Biochemist: The target is a thioesterase from Pseudomonadota: MYPFVRAGRVFFRALTTRLDPALRSSQVVMRVWPNDLDTNAHMNNGRYLTLMDLGRFDLMTQCGLVSTVLKNKWVPVAGGVMVRFDRPLHAFEKIALDSRIIGWDEKWLYFRHDILTDSKRAARATARGLFKTRGRSVATEEILGAINYQGPILHPPKSVRLWMQADQLMQSEQAVDEV

The starting nanobody, numbered sequentially, is: QVQLVESGGGLVQAGGSLRLSCAASGNLSDYQVVGWYRQTPGSQRELVATIRIFGGRPAGNTNYVDSVKGRFTISGDNAKNTVYLQMSSLKPEDTAVYYCNLIEYNLATGRISGYWGQGTQVTVSS

Backbone model:
Amino acid sequence: MYPFVRAGRVFFRALTTRLDPALRSSQVVMRVWPNDLDTNAHMNNGRYLTLMDLGRFDLMTQCGLVSTVLKNKWVPVAGGVMVRFDRPLHAFEKIALDSRIIGWDEKWLYFRHDILTDSKRAARATARGLFKTRGRSVATEEILGAINYQGPILHPPKSVRLWMQADQLMQSEQAVDEV
Amino acid sequence: QVQLVESGGGLVQAGGSLRLSCAASGNLSDYQVVGWYRQTPGSQRELVATIRIFGGRPAGNTNYVDSVKGRFTISGDNAKNTVYLQMSSLKPEDTAVYYCNLIEYNLATGRISGYWGQGTQVTVSS
């Protein structure tokens, strides 16, 4: 019984399962519109974060995760973002938002976002996210199981590990809140 | 509320062509991922092709399952809120009910919503 069930599932999964989506980038092409701009005629810094949310959502769809998210009422949560702004974006510029998973641990998925215009980088970010459901965080193992991921563990790069160390220090520093 | 209406299915001989349409009605959000799926009796729905739409325009790459690459083409029509699946060189194994799926993301609210059409039968005779 078990061998036939396992063989059947593997066969059907090979026909319907996307290839390892952790190795793909998501790319969304769009144009900067006047209502995306701040009073200085540059893209608002908060708007970059909104576009990165879109990028993570698009990557979620490419992984085939959305049906699980809707069925189980998983709520995506952005846990932190480190952003580098290299050049401003102006009205009517055509941009490409490149998003990819660059690693995970037991709790967090880590993402890289690049915003490109004319093949030049306008911004780069590293983000971390998870899902919550019914008052708990969804473990990354559960997420990987939902997309039938069968590849190796992708360890966060050094830049992410250093960022997490800095984040821990930021939480423990008492200089502002010691009163 | 979004409603999806598929059309263009039917009976065709092997080697023939069909064009499926998925027309969306209602207020669409900023971003959609539209997919065609197919299903035979007793099987799970299989993803066939996807297209991404931002602001009514295709946004990024289209994707296809390996078994249809080079034979099927997914495209969008900005003016009609419609996504097409052009199917060429049809084979008997392409016989299935084809479903349109639309997943939308609202940038302002962060809300994710998903919708399915009723399906359209494609039958490829040998």

Structural biologist: Every structure and change in binding described here is predicted rather than measured.

Biochemist: What does R52S do in the nanobody's CDR2?

Structural biologist: It is expected to reduce affinity. The arginine forms a salt bridge with target D58, which the short, neutral serine only grazes. The pose shifts, and binder Y31 loses target V28. The starting design remains the reference.

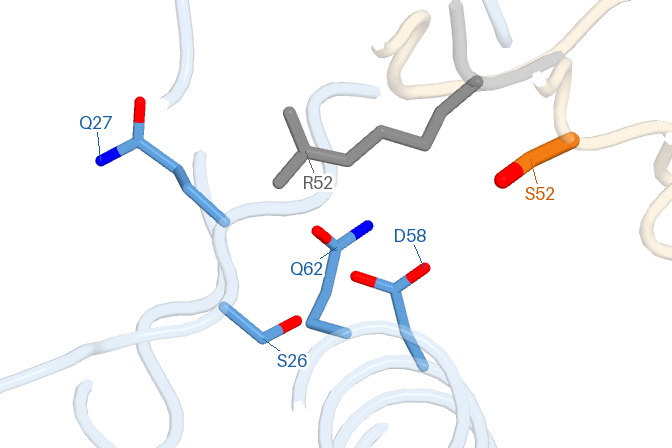
R52S near target Q27, D58 and Q62, with the old side chain gray, the new one orange and target residues blue. In every panel, a dashed line is a polar contact in that particular model; the text follows the consensus of the predictions, so the two can differ.

Biochemist: How about G55E/Y105F, in CDR2 and CDR3?

Structural biologist: The pair is computed to be favorable and becomes the reference. Glycine makes no steady contact, whereas glutamate forms a salt bridge with target R47, despite the like-charged target D36 nearby. F105 keeps target F57 but loses target L54. In the shifted pose, binder F54 gains target R47 and L51. The salt bridge plausibly helps, but neither mutation is tested alone.

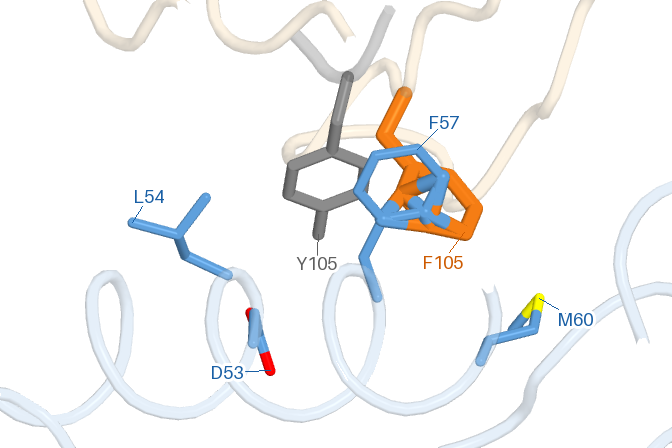
Y105F with target D53, L54, F57 and M60.

Biochemist: And R52Y?

Structural biologist: That is computed to be unfavorable. In the reference, R52 pairs with target D58 and hydrogen-bonds to the backbone of target Q27. Tyrosine rests against target T61 instead, apparently a poor trade for those polar contacts.

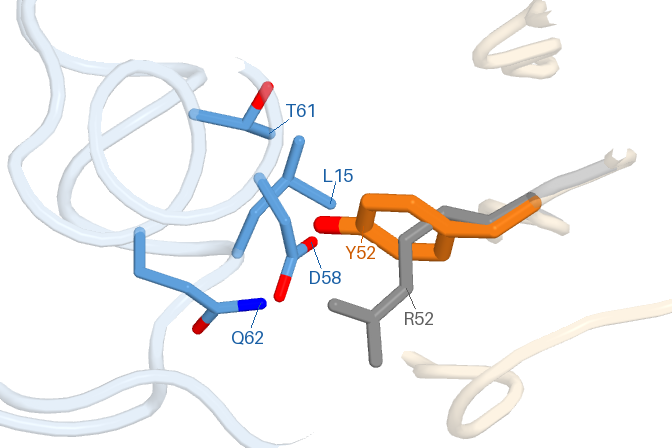
R52Y, with the old binder laid onto the new pose, near target D58, T61 and Q62.

Biochemist: What happens with R52H/G110E?

Structural biologist: Affinity is expected to fall sharply. Histidine hydrogen-bonds to target D58, but the salt bridge and the bond to target Q27 disappear, and the pose shifts. In CDR3, E110 only skims target P76 and V77, possibly bringing an unpaired charge near nonpolar surface. Either mutation could be responsible.

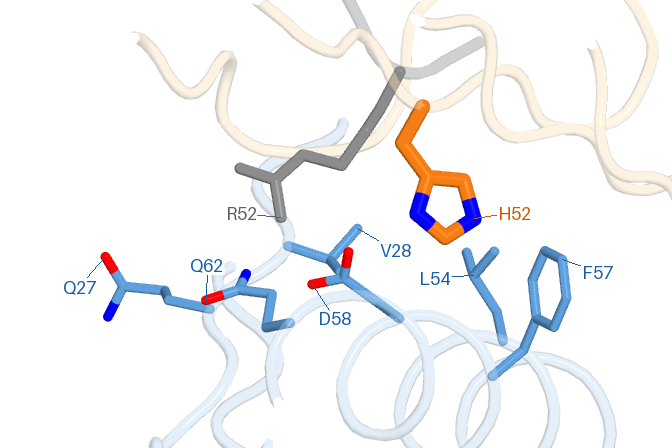
R52H with target Q27, F57, D58 and Q62.

Biochemist: What about R52N/A59M, both in CDR2?

Structural biologist: Predicted affinity is essentially unchanged, so the reference stays. Asparagine offers target D58 a hydrogen bond in place of the salt bridge, and binder Y31 loses its own bond to that aspartate. Methionine lies against target V28, M30 and L54, where alanine makes only glancing contact. The added packing may offset the losses.

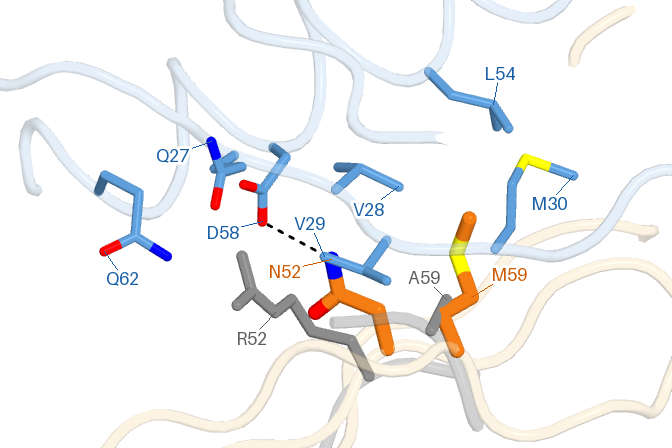
R52N/A59M with target V28, M30, L54 and D58.

Biochemist: What does F54P do?

Structural biologist: It is expected to reduce affinity. This CDR2 phenylalanine covers target M30, R47, L51 and L54, a largely nonpolar patch. Proline holds no steady contact, and the nanobody binds in a different pose. Both the missing ring and a constrained backbone could contribute.

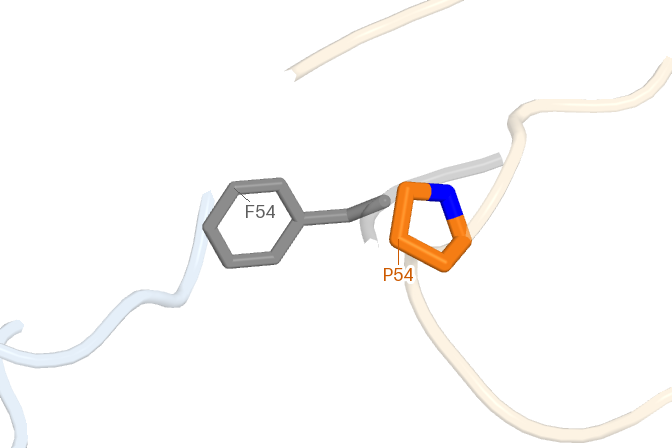
F54P, with the old binder laid onto the new pose and no target residue close enough to draw.

Biochemist: How does F105I fare?

Structural biologist: It is expected to enhance affinity, and this variant becomes the reference. Both side chains sit against target F57. Binder V33 gains target T61, while binder L107 loses target D53. The compact isoleucine may fit better, though the contacts don't clearly explain the gain.

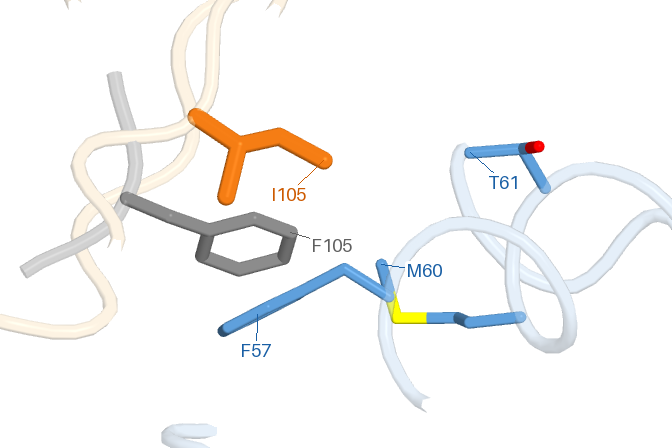
F105I with target F57, M60 and T61.

Biochemist: And R57I, in CDR2?

Structural biologist: The mutation is computed to be unfavorable. Arginine lies against target W33, and isoleucine makes no lasting contact. The pose shifts, adding hydrogen bonds to the target backbone at Q27 and V29 but separating binder F54 from target R47. Arginine's reach and flat, charged tip may suit the tryptophan ring.

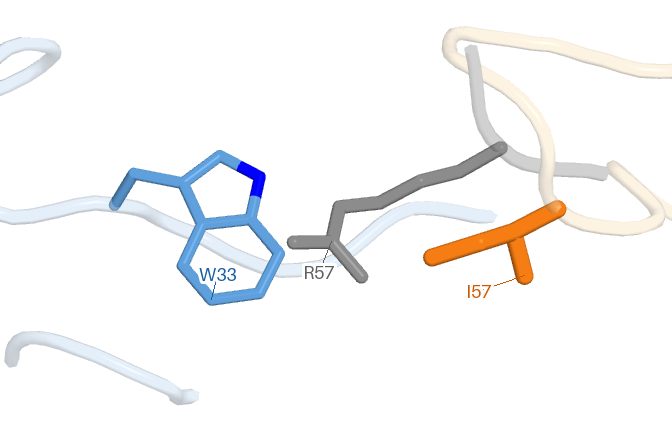
R57I beside target W33.

Biochemist: What comes of F54Y/I112R?

Structural biologist: The pair is computed to be strongly unfavorable, with no reliable pose from which to read new contacts. In the reference, F54 covers its patch around target M30 and L51, and I112 in CDR3 meets target F57, M60 and L70. Both mutations add polarity at largely hydrophobic sites, a possible but uncertain explanation.

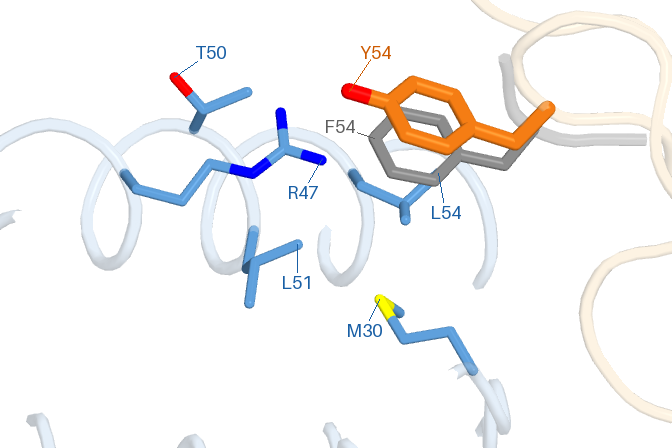
F54Y, with the variant laid onto the earlier design's pose, near target M30, R47, L51 and L54.

Biochemist: What about A59Y?

Structural biologist: It is expected to reduce affinity greatly. Alanine just brushes target V28 and V29; tyrosine reaches target V28, M30 and L54 and hydrogen-bonds to target D58. But the pose shifts, and binder Y31, V33 and L107 lose their packing with target D58, T61 and L54, respectively. The rigid ring seems to win contacts at the expense of existing ones.

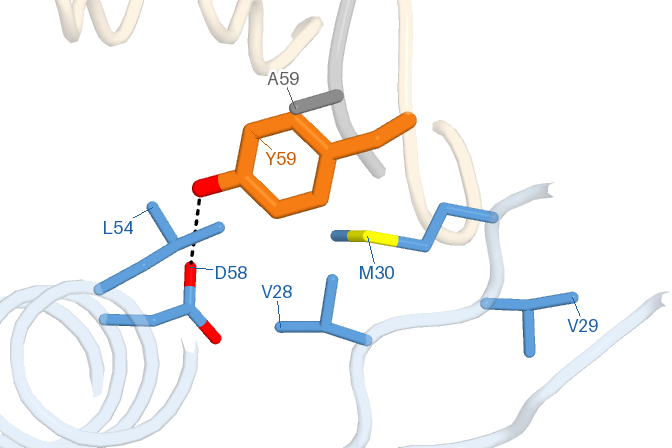
A59Y with target V28, M30, L54 and D58.

Biochemist: How about I103Y, in CDR3?

Structural biologist: This one is computed to be favorable and is carried forward as the reference. Isoleucine touches target V66, while tyrosine spans both V66 and L70, probably burying more of that helical surface. As the pose shifts, binder A59 gains a backbone-to-backbone hydrogen bond with target V29, and binder Y31 regains target V28, though binder F54 loses target R47.

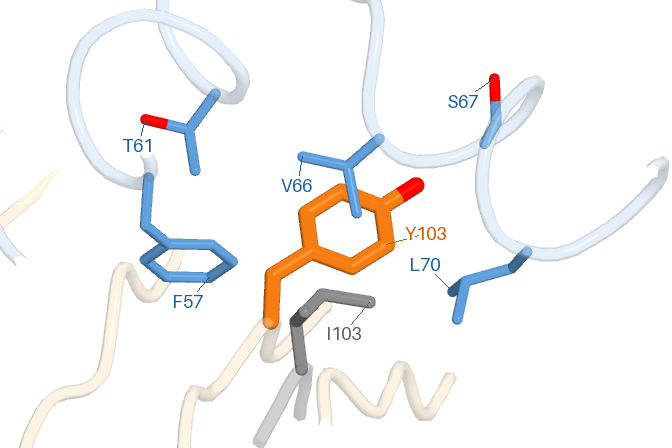
I103Y with target F57, V66, S67 and L70.

Biochemist: And I112E?

Structural biologist: A large reduction in affinity is expected. Isoleucine nestles against target F57, M60 and L70, whereas glutamate only grazes target F57 and V69 in a shifted pose. A carboxylate is costly to strip of water, and this hydrophobic patch appears to offer nothing in return.

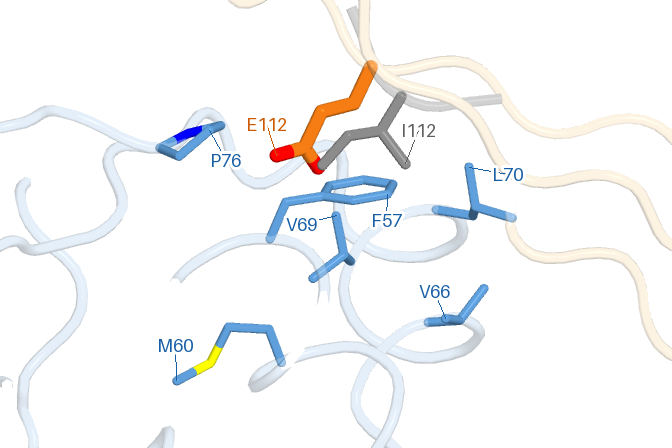
I112E with target F57, M60, V69 and L70.

Biochemist: What does I105D do?

Structural biologist: It is computed to be highly unfavorable. Aspartate still touches target F57, although the pose shifts. Tyrosine, phenylalanine and isoleucine all meet that ring too, so the nature of the contact seems to matter: a small, charged group is a poor partner for it.

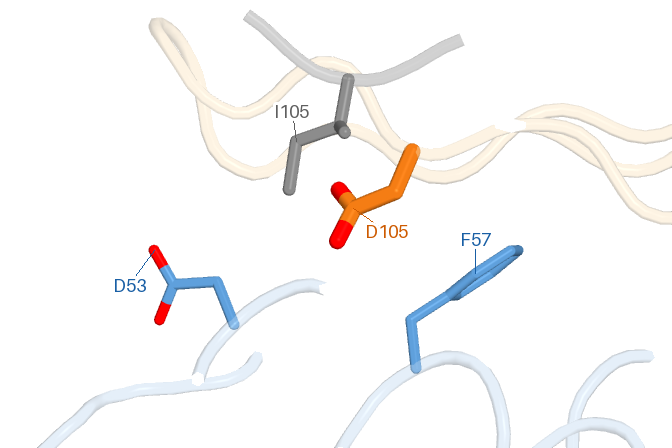
I105D with target D53 and F57.

Biochemist: What happens with Y31I/A59T?

Structural biologist: Together they are expected to reduce affinity substantially. Y31, in CDR1, contacts target V28, L54, F57 and D58, with a hydrogen bond to the aspartate. Isoleucine retains only L54 and F57. T59 touches target V28, but the backbone bond to target V29 is gone and the pose shifts. Either lost hydrogen bond could matter.

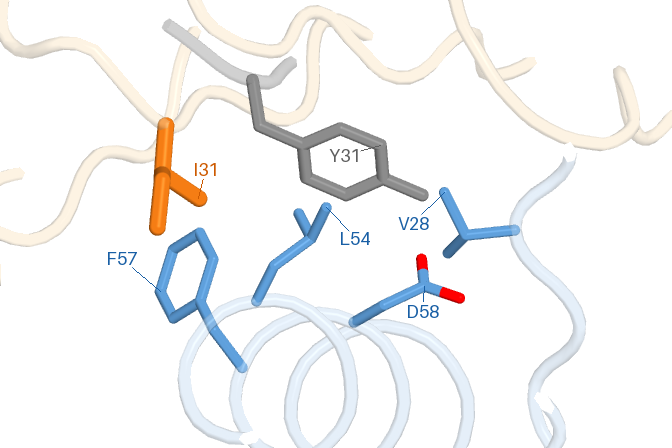
Y31I with target V28, L54, F57 and D58.

Biochemist: And F54Y/P58K?

Structural biologist: The combination is computed to be unfavorable. Y54 scarcely reaches target L54 and loses target M30 and L51. In the same loop, proline skims target V29, while lysine finds no steady partner. The pose shifts, breaking binder A59's backbone bond. The added hydroxyl or a loosened loop might be the cause.

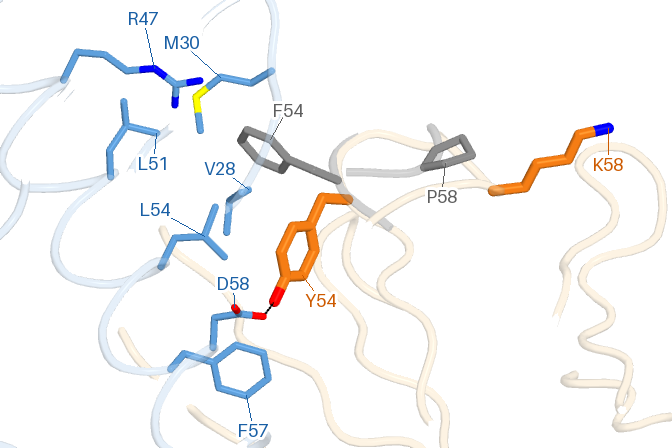
F54Y/P58K with target V28, M30, L51 and L54.

Biochemist: How does V33I/L107A fare?

Structural biologist: Affinity is expected to drop steeply. In CDR1, I33 adds target F57 and D58 to valine's contact with target T61. In CDR3, leucine lies against target T50 and L54, but alanine hardly reaches T50. The pose shifts, and the cost could come from a gap at 107, crowding at 33, or both.

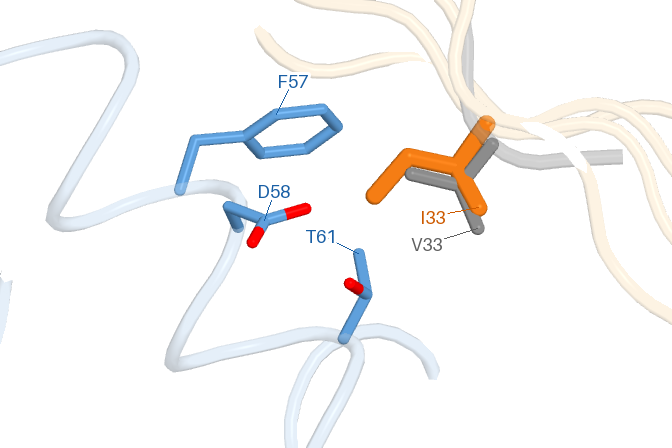
V33I with target F57, D58 and T61.

Biochemist: What about A59M/E104S?

Structural biologist: They are expected to reduce affinity. Methionine touches target V28, but the backbone bond to target V29 is lost. In CDR3, serine gives up glutamate's faint contact with target F57. The shifted pose also separates binder Y31 from target V28 and binder I112 from target F57. Bulk at 59 again brings no net gain, although E104S may contribute.

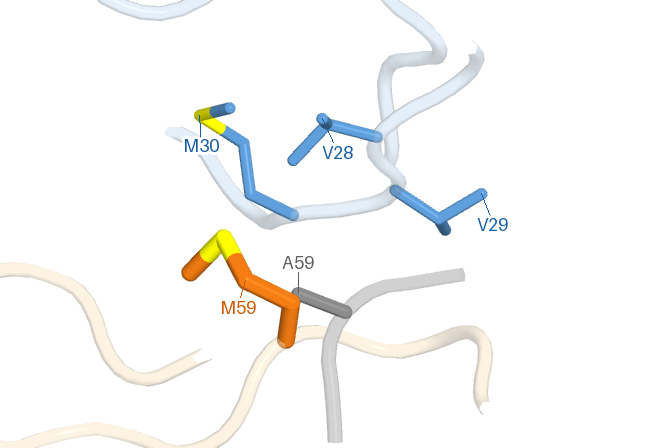
A59M with target V28, V29 and M30.

Biochemist: And Y103S/S113L, both in CDR3?

Structural biologist: That variant is computed to be strongly unfavorable. S103 touches target F57 and V66 but loses target L70, which position 113 only brushes as either serine or leucine. The pose shifts, and binder F54 leaves target M30, L51 and L54. Losing the tyrosine ring is a plausible cause, but S113L cannot be excluded.

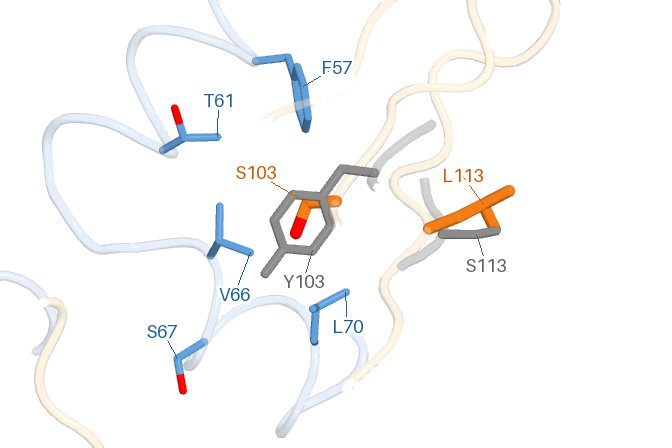
Y103S/S113L with target F57, V66, S67 and L70.

Biochemist: Which design comes out best overall?

Structural biologist: The one carrying G55E/I103Y/Y105I, which has a confidently modelled interface and is expected to enhance affinity greatly over the start.

Its sequence is: QVQLVESGGGLVQAGGSLRLSCAASGNLSDYQVVGWYRQTPGSQRELVATIRIFEGRPAGNTNYVDSVKGRFTISGDNAKNTVYLQMSSLKPEDTAVYYCNLYEINLATGRISGYWGQGTQVTVSS

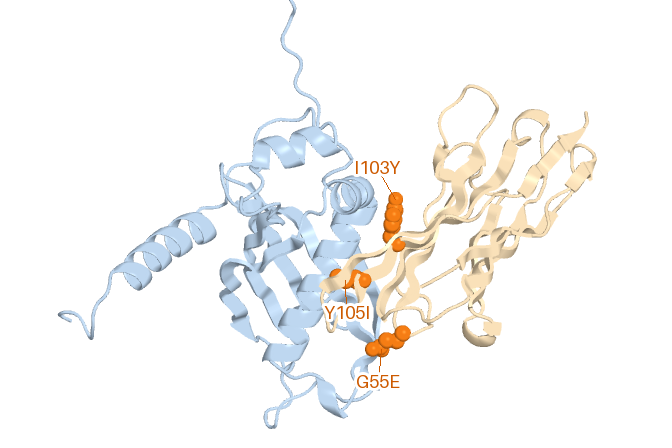
The final complex, with the target pale blue, the binder pale orange and side chains that differ from the start as orange spheres.

Biochemist: So what does this target want from a binder?

Structural biologist: The predictions favor hydrophobic coverage of its helices. In CDR3, that means tyrosine at 103 over target V66 and L70, isoleucine at 105 against target F57, leucine at 107 on target T50 and L54, and isoleucine at 112 against target F57, M60 and L70. Binder F54 covers target M30, L51 and L54, and binder V33 meets target T61.

They also favor polar groups with specific partners: binder Y31 and R52 at target D58, and binder E55 at target R47. Binder R57 is worth keeping, as is a small alanine at 59, whose backbone bonds to target V29. The evidence for 31, 33, 55 and 107 comes only from paired mutations.

The predictions argue against acidic residues at 105 or 112, removing the rings at 54 or 103, and a bulky aromatic at 59. Extra contacts appear to help only when the rest of the interface stays largely intact.